# A nanobody against a Staphylococcus pseudintermedius DUF3168 protein

The starting design is a 118-residue nanobody that sits across the strands and neighbouring loops of its target, a DUF3168 domain-containing protein from Staphylococcus pseudintermedius. None of these binders has been made or tested, and all structures and binding effects are computed.

Target sequence: MLSPQLQIYNYVFKKLQGYGASVIGVKDIKRTIPYPFYMVQRSQNTKSHETLDMYSGNISLMIHLYSLADDELKHDKYLRIADKIVSSPFNLDGYQVVTLSVDFKTLIDNTTNACLLHSVLTVEFKVY

Starting nanobody: EVQLVESGGGLVQPGGSLRLSCTASGMISNILMMGWYRQAPGNQRELAATIFSNGLINYADSVKGRFTISRDKNTVYLQMNSLKPEDTAVYYCHLIRSVSPDYVGLYWGQGTQVTVSS

Structure prediction before any mutation:
């Protein structure tokens, strides 16, 4: 049975893949990815207890979304998709999960050869 | 072609420290993210720490408070303190760069072994 952290990561990663934007993960062997794309990362949280098949605590997830800055409508669409996925109920194997919060931040990133919209969804889950 | 060269791995006792470094070689500009992932035998590769071009930093829960990521130009560092046996893994450098205005490139290093053992 996979950890609740990995189950949440796999669920979100798989759901995001269903909508046409690329999704970058730890097993992505592709060398080039077009904009827009998501990147899903576990974010800081404190693992409370994981002993003898028992777990309770908070799990954090970050979803990054990058788009070309002039593609604002598509960026907004994909941001709303990510929000819907993490805000909707879903099931884990051996655990119950509820979404506690979803925080959004959008920045312009002009540090490279492209002007980009960079949004970060910071999602907190409670796992039982 | 971008090449990532890791260094700083080794054998250390529990409670010890190591500092990993990774330098991106070649004509490297437009880096969006550099970071470290790790893979223990029999496990999937997992995030350890990443640092983004806008200064955002993300740590895995299991390393928060013990590891510190930093970047200086084309080099990323991972200061690993209070090491535990469960930190034993191959640590991989990872880089995302904007190759053109239309797409990014993804790159992995070959890995450096960290072993935490009595």
């Amino acid at each position: 049975m996979l950890s609740p952290q990995l189950q949440i990561y796999n669920y979100v990663f798989k759901k995001l893949q269903g909508y046409g934007a690329s999704v970058i993960g730890v097993k992505d062997i592709k060398r080039t990815i077009p904009y827009p794309f998501y990147m899903v990362q576990r974010s800081q949280n404190t693992k409370s207890h994981e002993t003898l098949d028992m777990y309770s605590g908070n799990i954090s997830l970050m979803i990054h979304l990058y788009s070309l800055a002039d593609d604002e409508l598509k960026h907004d669409k994909y941001l709303r998709i990510a929000d819907k996925i993490v805000s909707s109920p879903f099931n884990l194997d051996g655990y119950q999960v509820v979404t506690l919060s979803v925080d959004f931040k959008t920045l312009i990133d002009n540090t490279t050869n492209a002007c980009l919209l960079h949004s970060v969804l910071t999602v907190e889950f409670k796992v039982y | 072609e971008v090449q990532l060269v890791e260094s700083g791995g080794g054998l250390v006792q529990p409670g010890g420290s190591l500092r990993l470094s990774c330098t991106a070689s070649g004509m490297i500009s437009n880096i969006l993210m550099m970071g470290w992932y790790r893979q223990a035998p029999g496990n999937q590769r997992e995030l350890a720490a990443t640092i983004f071009s806008n200064g955002l930093i993300n740590y895995a829960d299991s390393v928060k408070g013990r590891f510190t990521i930093s970047r200086d130009k084309n080099t990323v560092y991972l200061q690993m303190n209070s090491l535990k046996p469960e930190d034993t893994a191959v640590y991989y450098c990872h880089l995302i760069r904007s190759v053109s205005p239309d797409y990014v490139g993804l790159y992995w290093g070959q890995g450096t072994q960290v072993t935490v053992s009595s």

Numbering runs sequentially along each chain and follows no antibody scheme. The binder's CDR1 rests by the target's T112–N113 loop, CDR2 covers the strands around target M39 and H118, and CDR3 forms backbone hydrogen bonds along target R31–Y35. All mutations are in the binder. Each mutant is built from and compared with the parent sequence, meaning the best design so far.

## CDR3 and its surroundings

Is the binder predicted to bind better or worse after S98→N and V104→S? In CDR3, S98 hydrogen-bonds to target Y35 and N113, while V104 pairs backbones with target I33 and packs against I33, Y35 and F37. Much worse, the prediction says. No reliable pose emerges. Serine may be too small and polar for valine's hydrophobic site, though either mutation could be responsible.

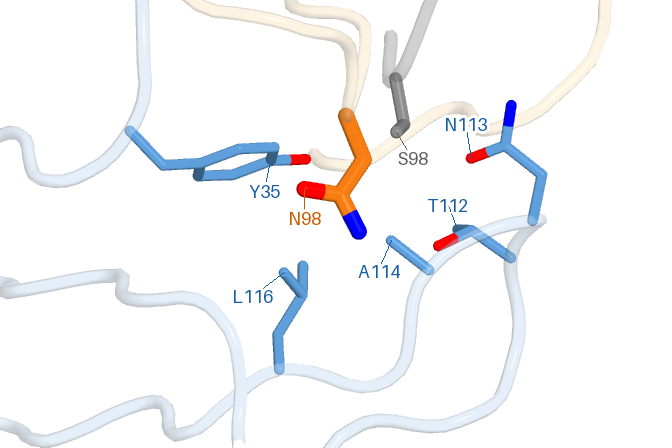
S98→N, laid onto the parent's pose near target Y35, T112 and N113, with the old side chain gray, the new one orange and target residues blue. Dashes in these pictures mark polar contacts in a single prediction; the discussion ignores those that don't recur across predictions.

Suppose I31→Y and S98→F were introduced. I31 in CDR1 only grazes target T112, and S98 bonds to target Y35 and N113. What would happen to binding? It is predicted to weaken. Y31 remains peripheral, F98 packs against target T112, N113 and A114, and binder N30 loses its hold on N113. The bulky ring may crowd this loop.

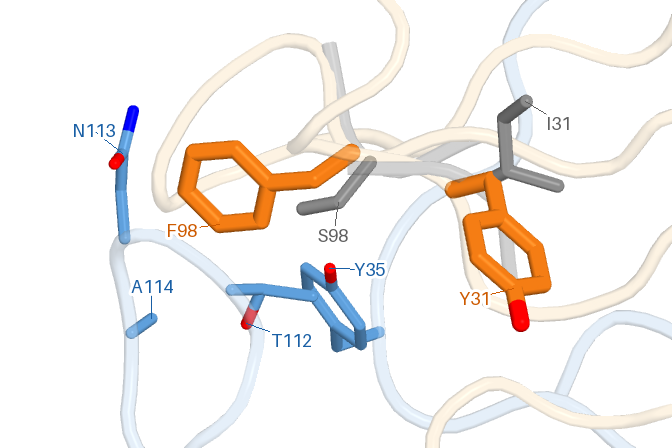
S98→F and I31→Y beside target Y35 and T112–A114.

How do L32→E and L106→D affect recognition? L32 in CDR1 packs against target T112 and L116. L106 in CDR3 lies against target I24, D28 and I33 and pairs backbones with R31. Predicted recognition suffers badly, with no dependable pose. Both mutations put charge into greasy surroundings, a likely cost, and target D28 may also repel the aspartate.

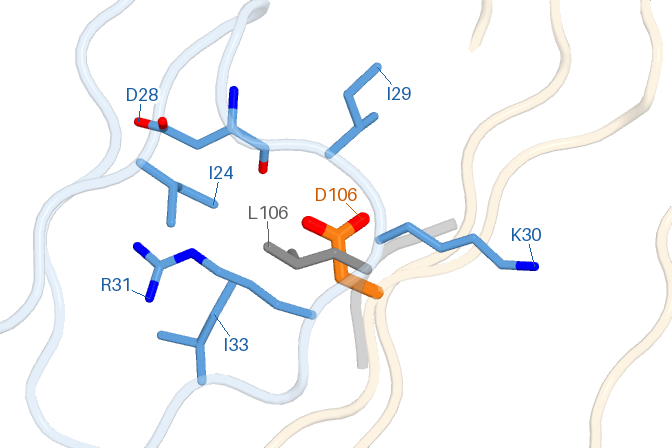
L106→D near target I24, D28, R31 and I33.

Would L56→R, Y59→R and Y107→R help or hurt? In CDR2, L56 brushes target V120 and Y59 brushes target S43, while Y107 in CDR3 has no lasting contact. They hurt predicted binding. R56 packs against target V120 but approaches K105, R107 lies against target K30, and R59 finds no steady partner. Repulsion between positive charges is a plausible cause.

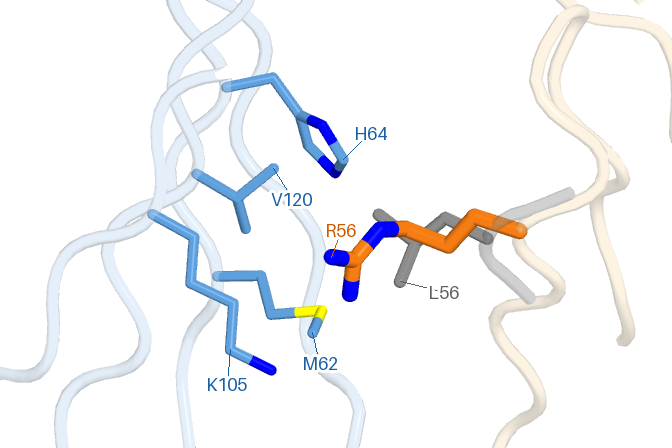
L56→R near target K105 and V120.

What would happen with S98→D, V104→L and Y107→R? S98 bonds to target Y35 and N113, V104 nestles among target I33, Y35 and F37, and Y107 is unengaged. Binding is predicted to weaken sharply, and the model finds no convincing pose. Leucine is hydrophobic but may be the wrong shape for valine's site, although the added charges could equally be to blame.

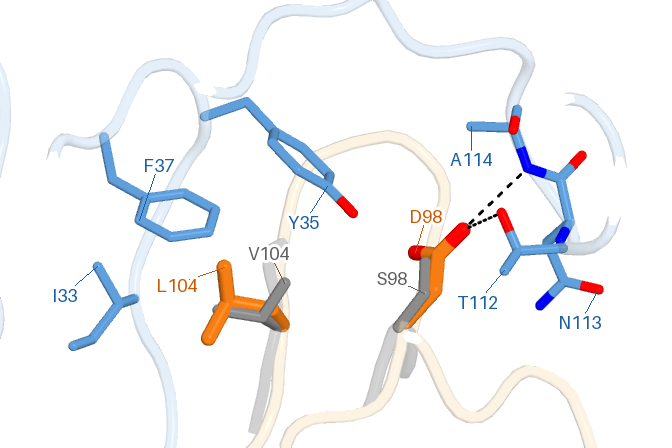
V104→L and S98→D near target I33, Y35, F37 and N113.

What is the effect of P101→L and L106→Q on recognition? P101 in CDR3 skims target Y35, L68, N113 and A114, while L106 packs against target I24, D28 and I33. Predicted recognition improves, and this mutant becomes the parent sequence. L101 packs against target A114. Q106 keeps the backbone pairing with target R31 and adds a hydrogen bond to the backbone of D28. Binder M33 and L47 also pick up target M39 and Q41, respectively, while L32 leaves T112. Either the new packing or the new bond could supply the gain.

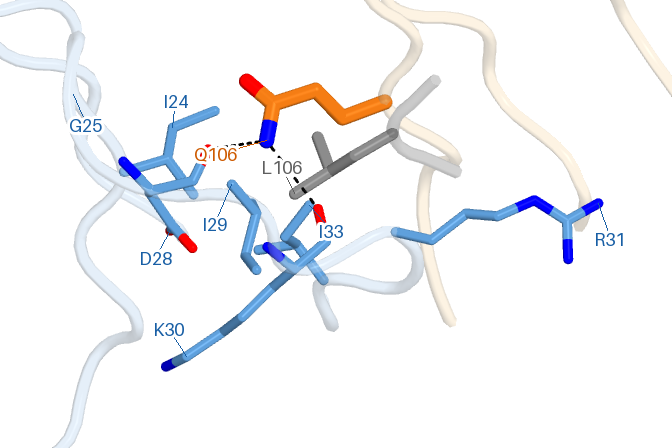
L106→Q near target I24, D28, R31 and I33.

## CDR2 and CDR3 across the target's strands

Is the binder expected to bind better or worse after F52→Y and Y107→N? F52 in CDR2 rests on target M39, H64 and H118, and Y107 makes no steady contact. Far worse, according to the model. Y52 hydrogen-bonds to target H64 but no longer packs against M39 or H118, and binder N54 loses its bond to H118. N107 only grazes target R31. Accommodating the hydroxyl probably shifts a well-seated ring.

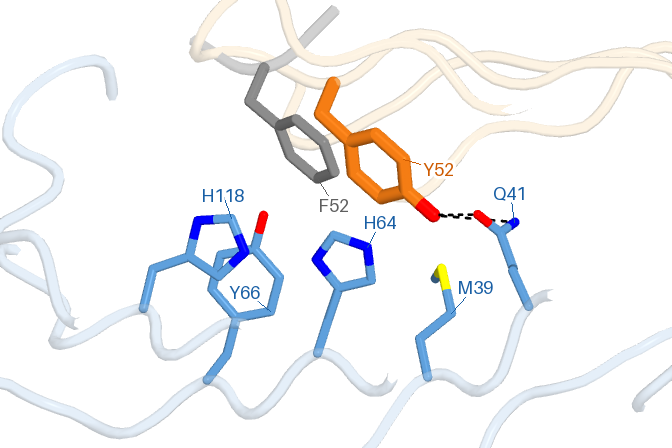
F52→Y among target M39, H64 and H118.

Suppose N58→I and Q106→L were introduced. N58 in CDR2 packs against target M62, and Q106 bonds to the backbones of target D28 and R31. What would happen? Probably little change in predicted binding, so the parent sequence stays. I58 still meets target M62. L106 keeps the R31 pairing and trades the D28 bond for packing against target I24 and I33. Both positions seem to accept either chemistry, unless opposing effects cancel.

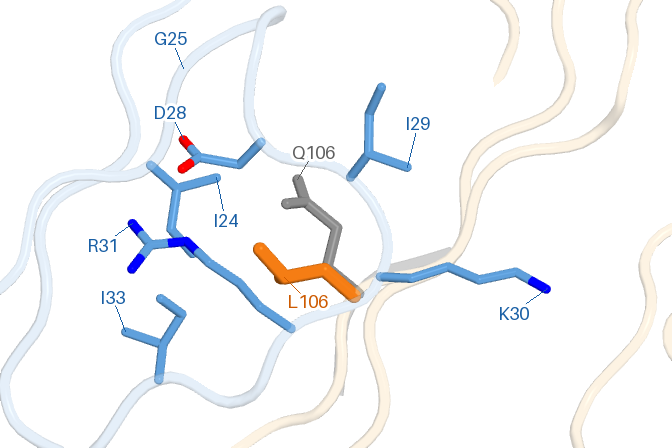
Q106→L near target I24, D28, R31 and I33.

How do S53→V, S98→N and Y103→R affect recognition? S53 in CDR2 hydrogen-bonds to target D109 and T111, S98 bonds to target Y35 and N113, and Y103 in CDR3 rests on target T32. Predicted recognition suffers. N98 bonds to target Y35, T112 and N113, and R103 bonds to T32 and packs along T32–P34. However, V53 merely packs against target T111, and binder L101 shifts from A114 to N113. Losing the hydroxyl at 53, or enlarging 98, may outweigh the new bonds.

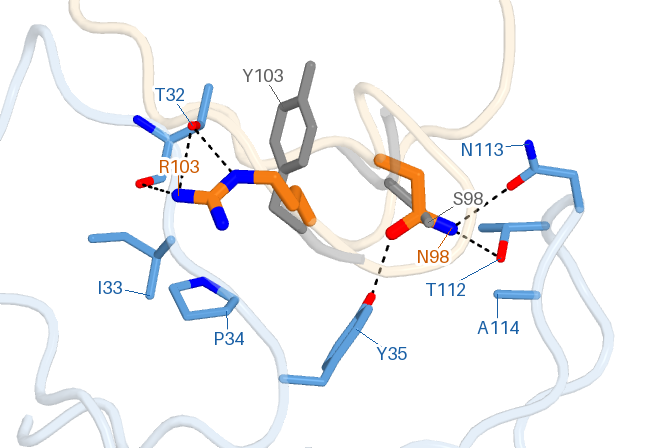
Y103→R and S98→N near target T32–Y35, T112 and N113.

Would L56→P, Y103→H and V104→P strengthen or weaken predicted binding? L56 packs against target L107, Y103 against target T32, and V104 pairs backbones with target I33. They weaken it greatly in the prediction, leaving no credible pose. Proline has no backbone NH and restricts the chain's shape, so it could disrupt the pairing at 104 or distort CDR2 at 56.

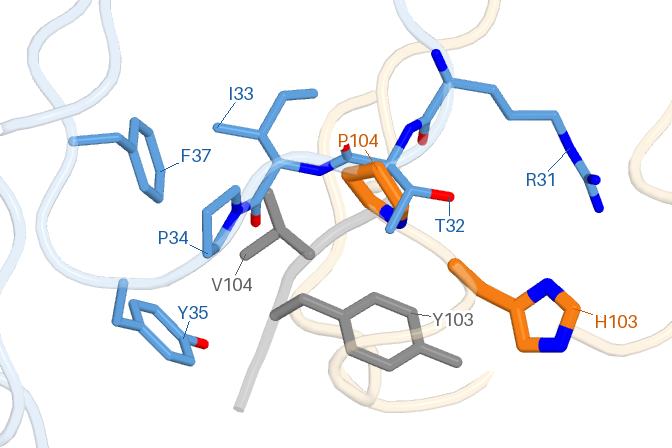
V104→P and Y103→H, laid onto the parent's pose along target R31–Y35 and F37.

What would I96→W and S98→L do? I96 in CDR3 lightly touches target I24 and M39, and S98 bonds to target Y35 and N113. Binding is expected to weaken sharply. W96 packs against target I24, F37, M39 and Y66, and L98 against Y35, N113 and A114, but binder M33 and F52 both lose M39. The added bulk seems to displace existing contacts.

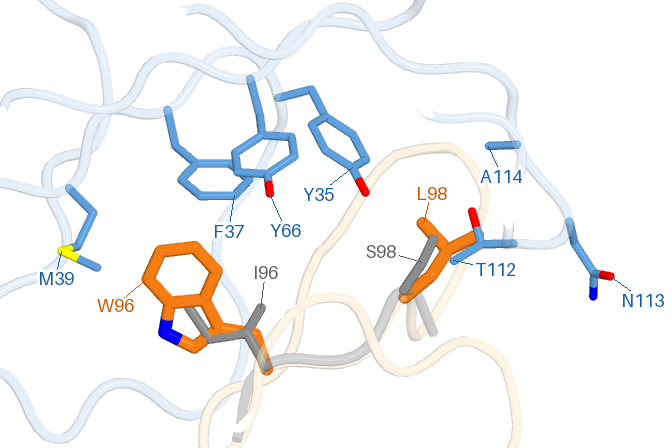
I96→W and S98→L near target Y35, F37, M39, Y66 and N113.

## Where the CDRs meet the target's loops

How does recognition respond to L32→K, D102→N and Y103→V? L32 packs against target L116, D102 in CDR3 pairs backbones with target Y35, and Y103 rests on target T32. Predicted recognition suffers severely, and no trustworthy pose is found. As with glutamate earlier, a charge at 32 may suit its hydrophobic neighbour poorly, but neither mutant isolates that position.

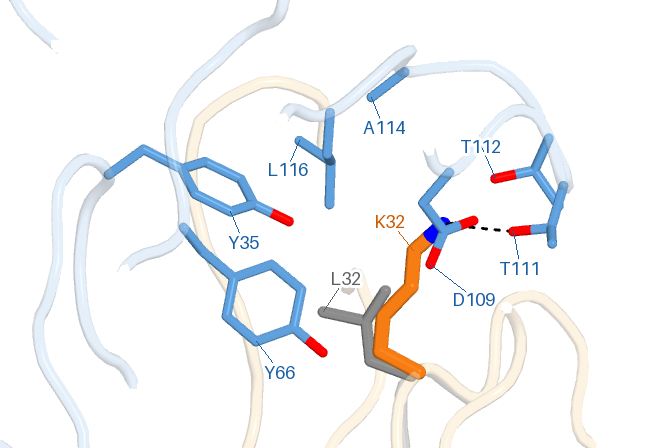
L32→K near target Y66, T112 and L116.

Is the binder predicted to bind better or worse after N54→D and L101→R? N54 in CDR2 lies against target D109 and bonds to H118, while L101 packs against target A114. Better, by prediction, and this mutant becomes the parent sequence. R101 forms a salt bridge with target D70. D54 keeps the H118 bond and adds packing against target L107, despite the like charge of nearby D109. The salt bridge is an attractive explanation, though the mutations' shares are unknown.

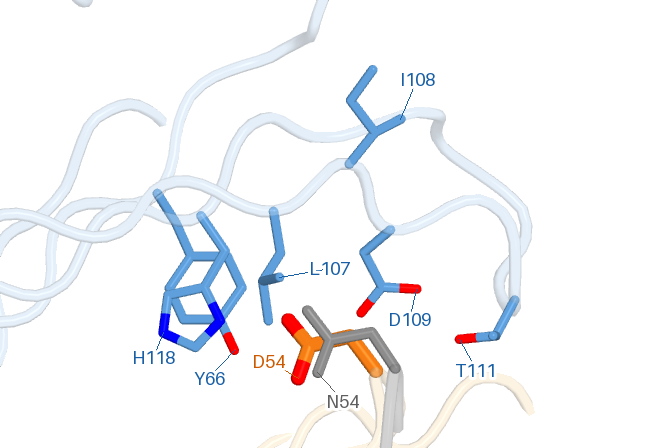
N54→D near target L107, D109 and H118.

Suppose L32→I and S98→G were introduced. L32 now packs against target Y66 and L116, and S98 bonds to target Y35 and N113. What would happen? Predicted binding hardly changes, and the parent sequence is kept. I32 preserves the packing, G98 makes no steady contact, and binder Y103 gains target I33 and P34. The serine's bonds appear dispensable here, so small size may matter more at 98.

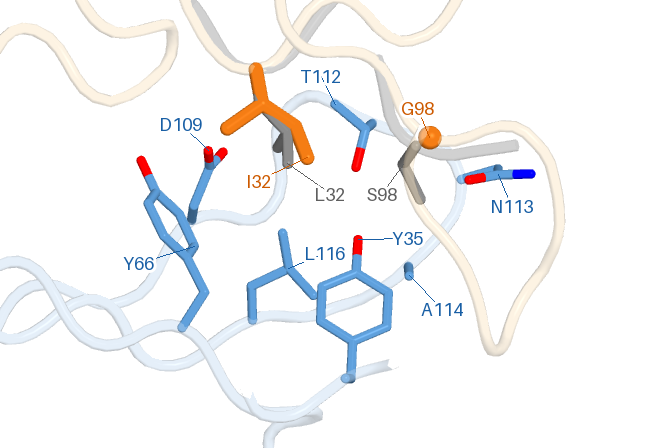
L32→I and S98→G near target Y35, Y66, N113 and L116.

What effect do I28→V, N58→V and D102→R have on recognition? I28 in CDR1 has no lasting contact, N58 bonds to target Q41 and packs against M62, and D102 pairs backbones with target Y35. Predicted recognition improves, making this mutant the parent sequence. V28 remains unengaged, V58 keeps target M62 without the Q41 bond, and R102 retains the backbone pairing. Binder L32 regains target T112. These contacts do not clearly explain the gain.

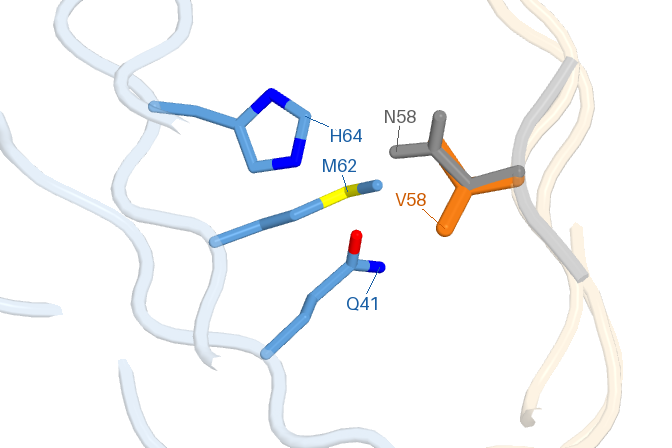
N58→V near target Q41, M62 and H64.

## The resulting interface

The best design carries I28→V, N54→D, N58→V, P101→R, D102→R and L106→Q. It is predicted to bind far better than the starting design, with a confidently modelled interface.

Best design: EVQLVESGGGLVQPGGSLRLSCTASGMVSNILMMGWYRQAPGNQRELAATIFSDGLIVYADSVKGRFTISRDKNTVYLQMNSLKPEDTAVYYCHLIRSVSRRYVGQYWGQGTQVTVSS

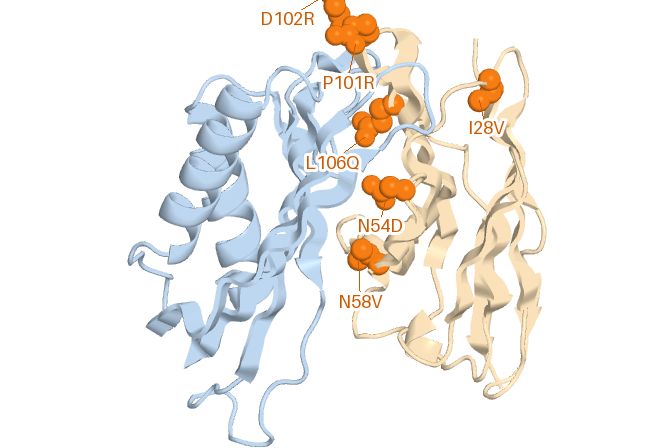
The whole final complex, with the target pale blue, the binder pale orange and side chains that differ from the start as orange spheres.

Every mutant combines mutations, so preferences at single positions are inferences. The predictions favor a CDR3 whose backbone at 102, 104 and 106 pairs with target Y35, I33 and R31, with valine at 104 fitting among target I33, Y35 and F37. They favor phenylalanine at binder 52 over target M39, H64 and H118, and leucine or isoleucine at 32 against target L116.

Around this core, they favor serine at 53 for target D109 and T111, aspartate or asparagine at 54 for target H118, arginine at 101 for target D70, and a small residue at 98. The best design also has valine at 58 against target M62 and arginine at 102, while 106 accepts glutamine or leucine.

The predictions argue against bulk at binder 96 and 98, charge at 32, aspartate at 106, tyrosine at 52, serine, leucine or proline at 104, and positive side chains facing target K30 or K105.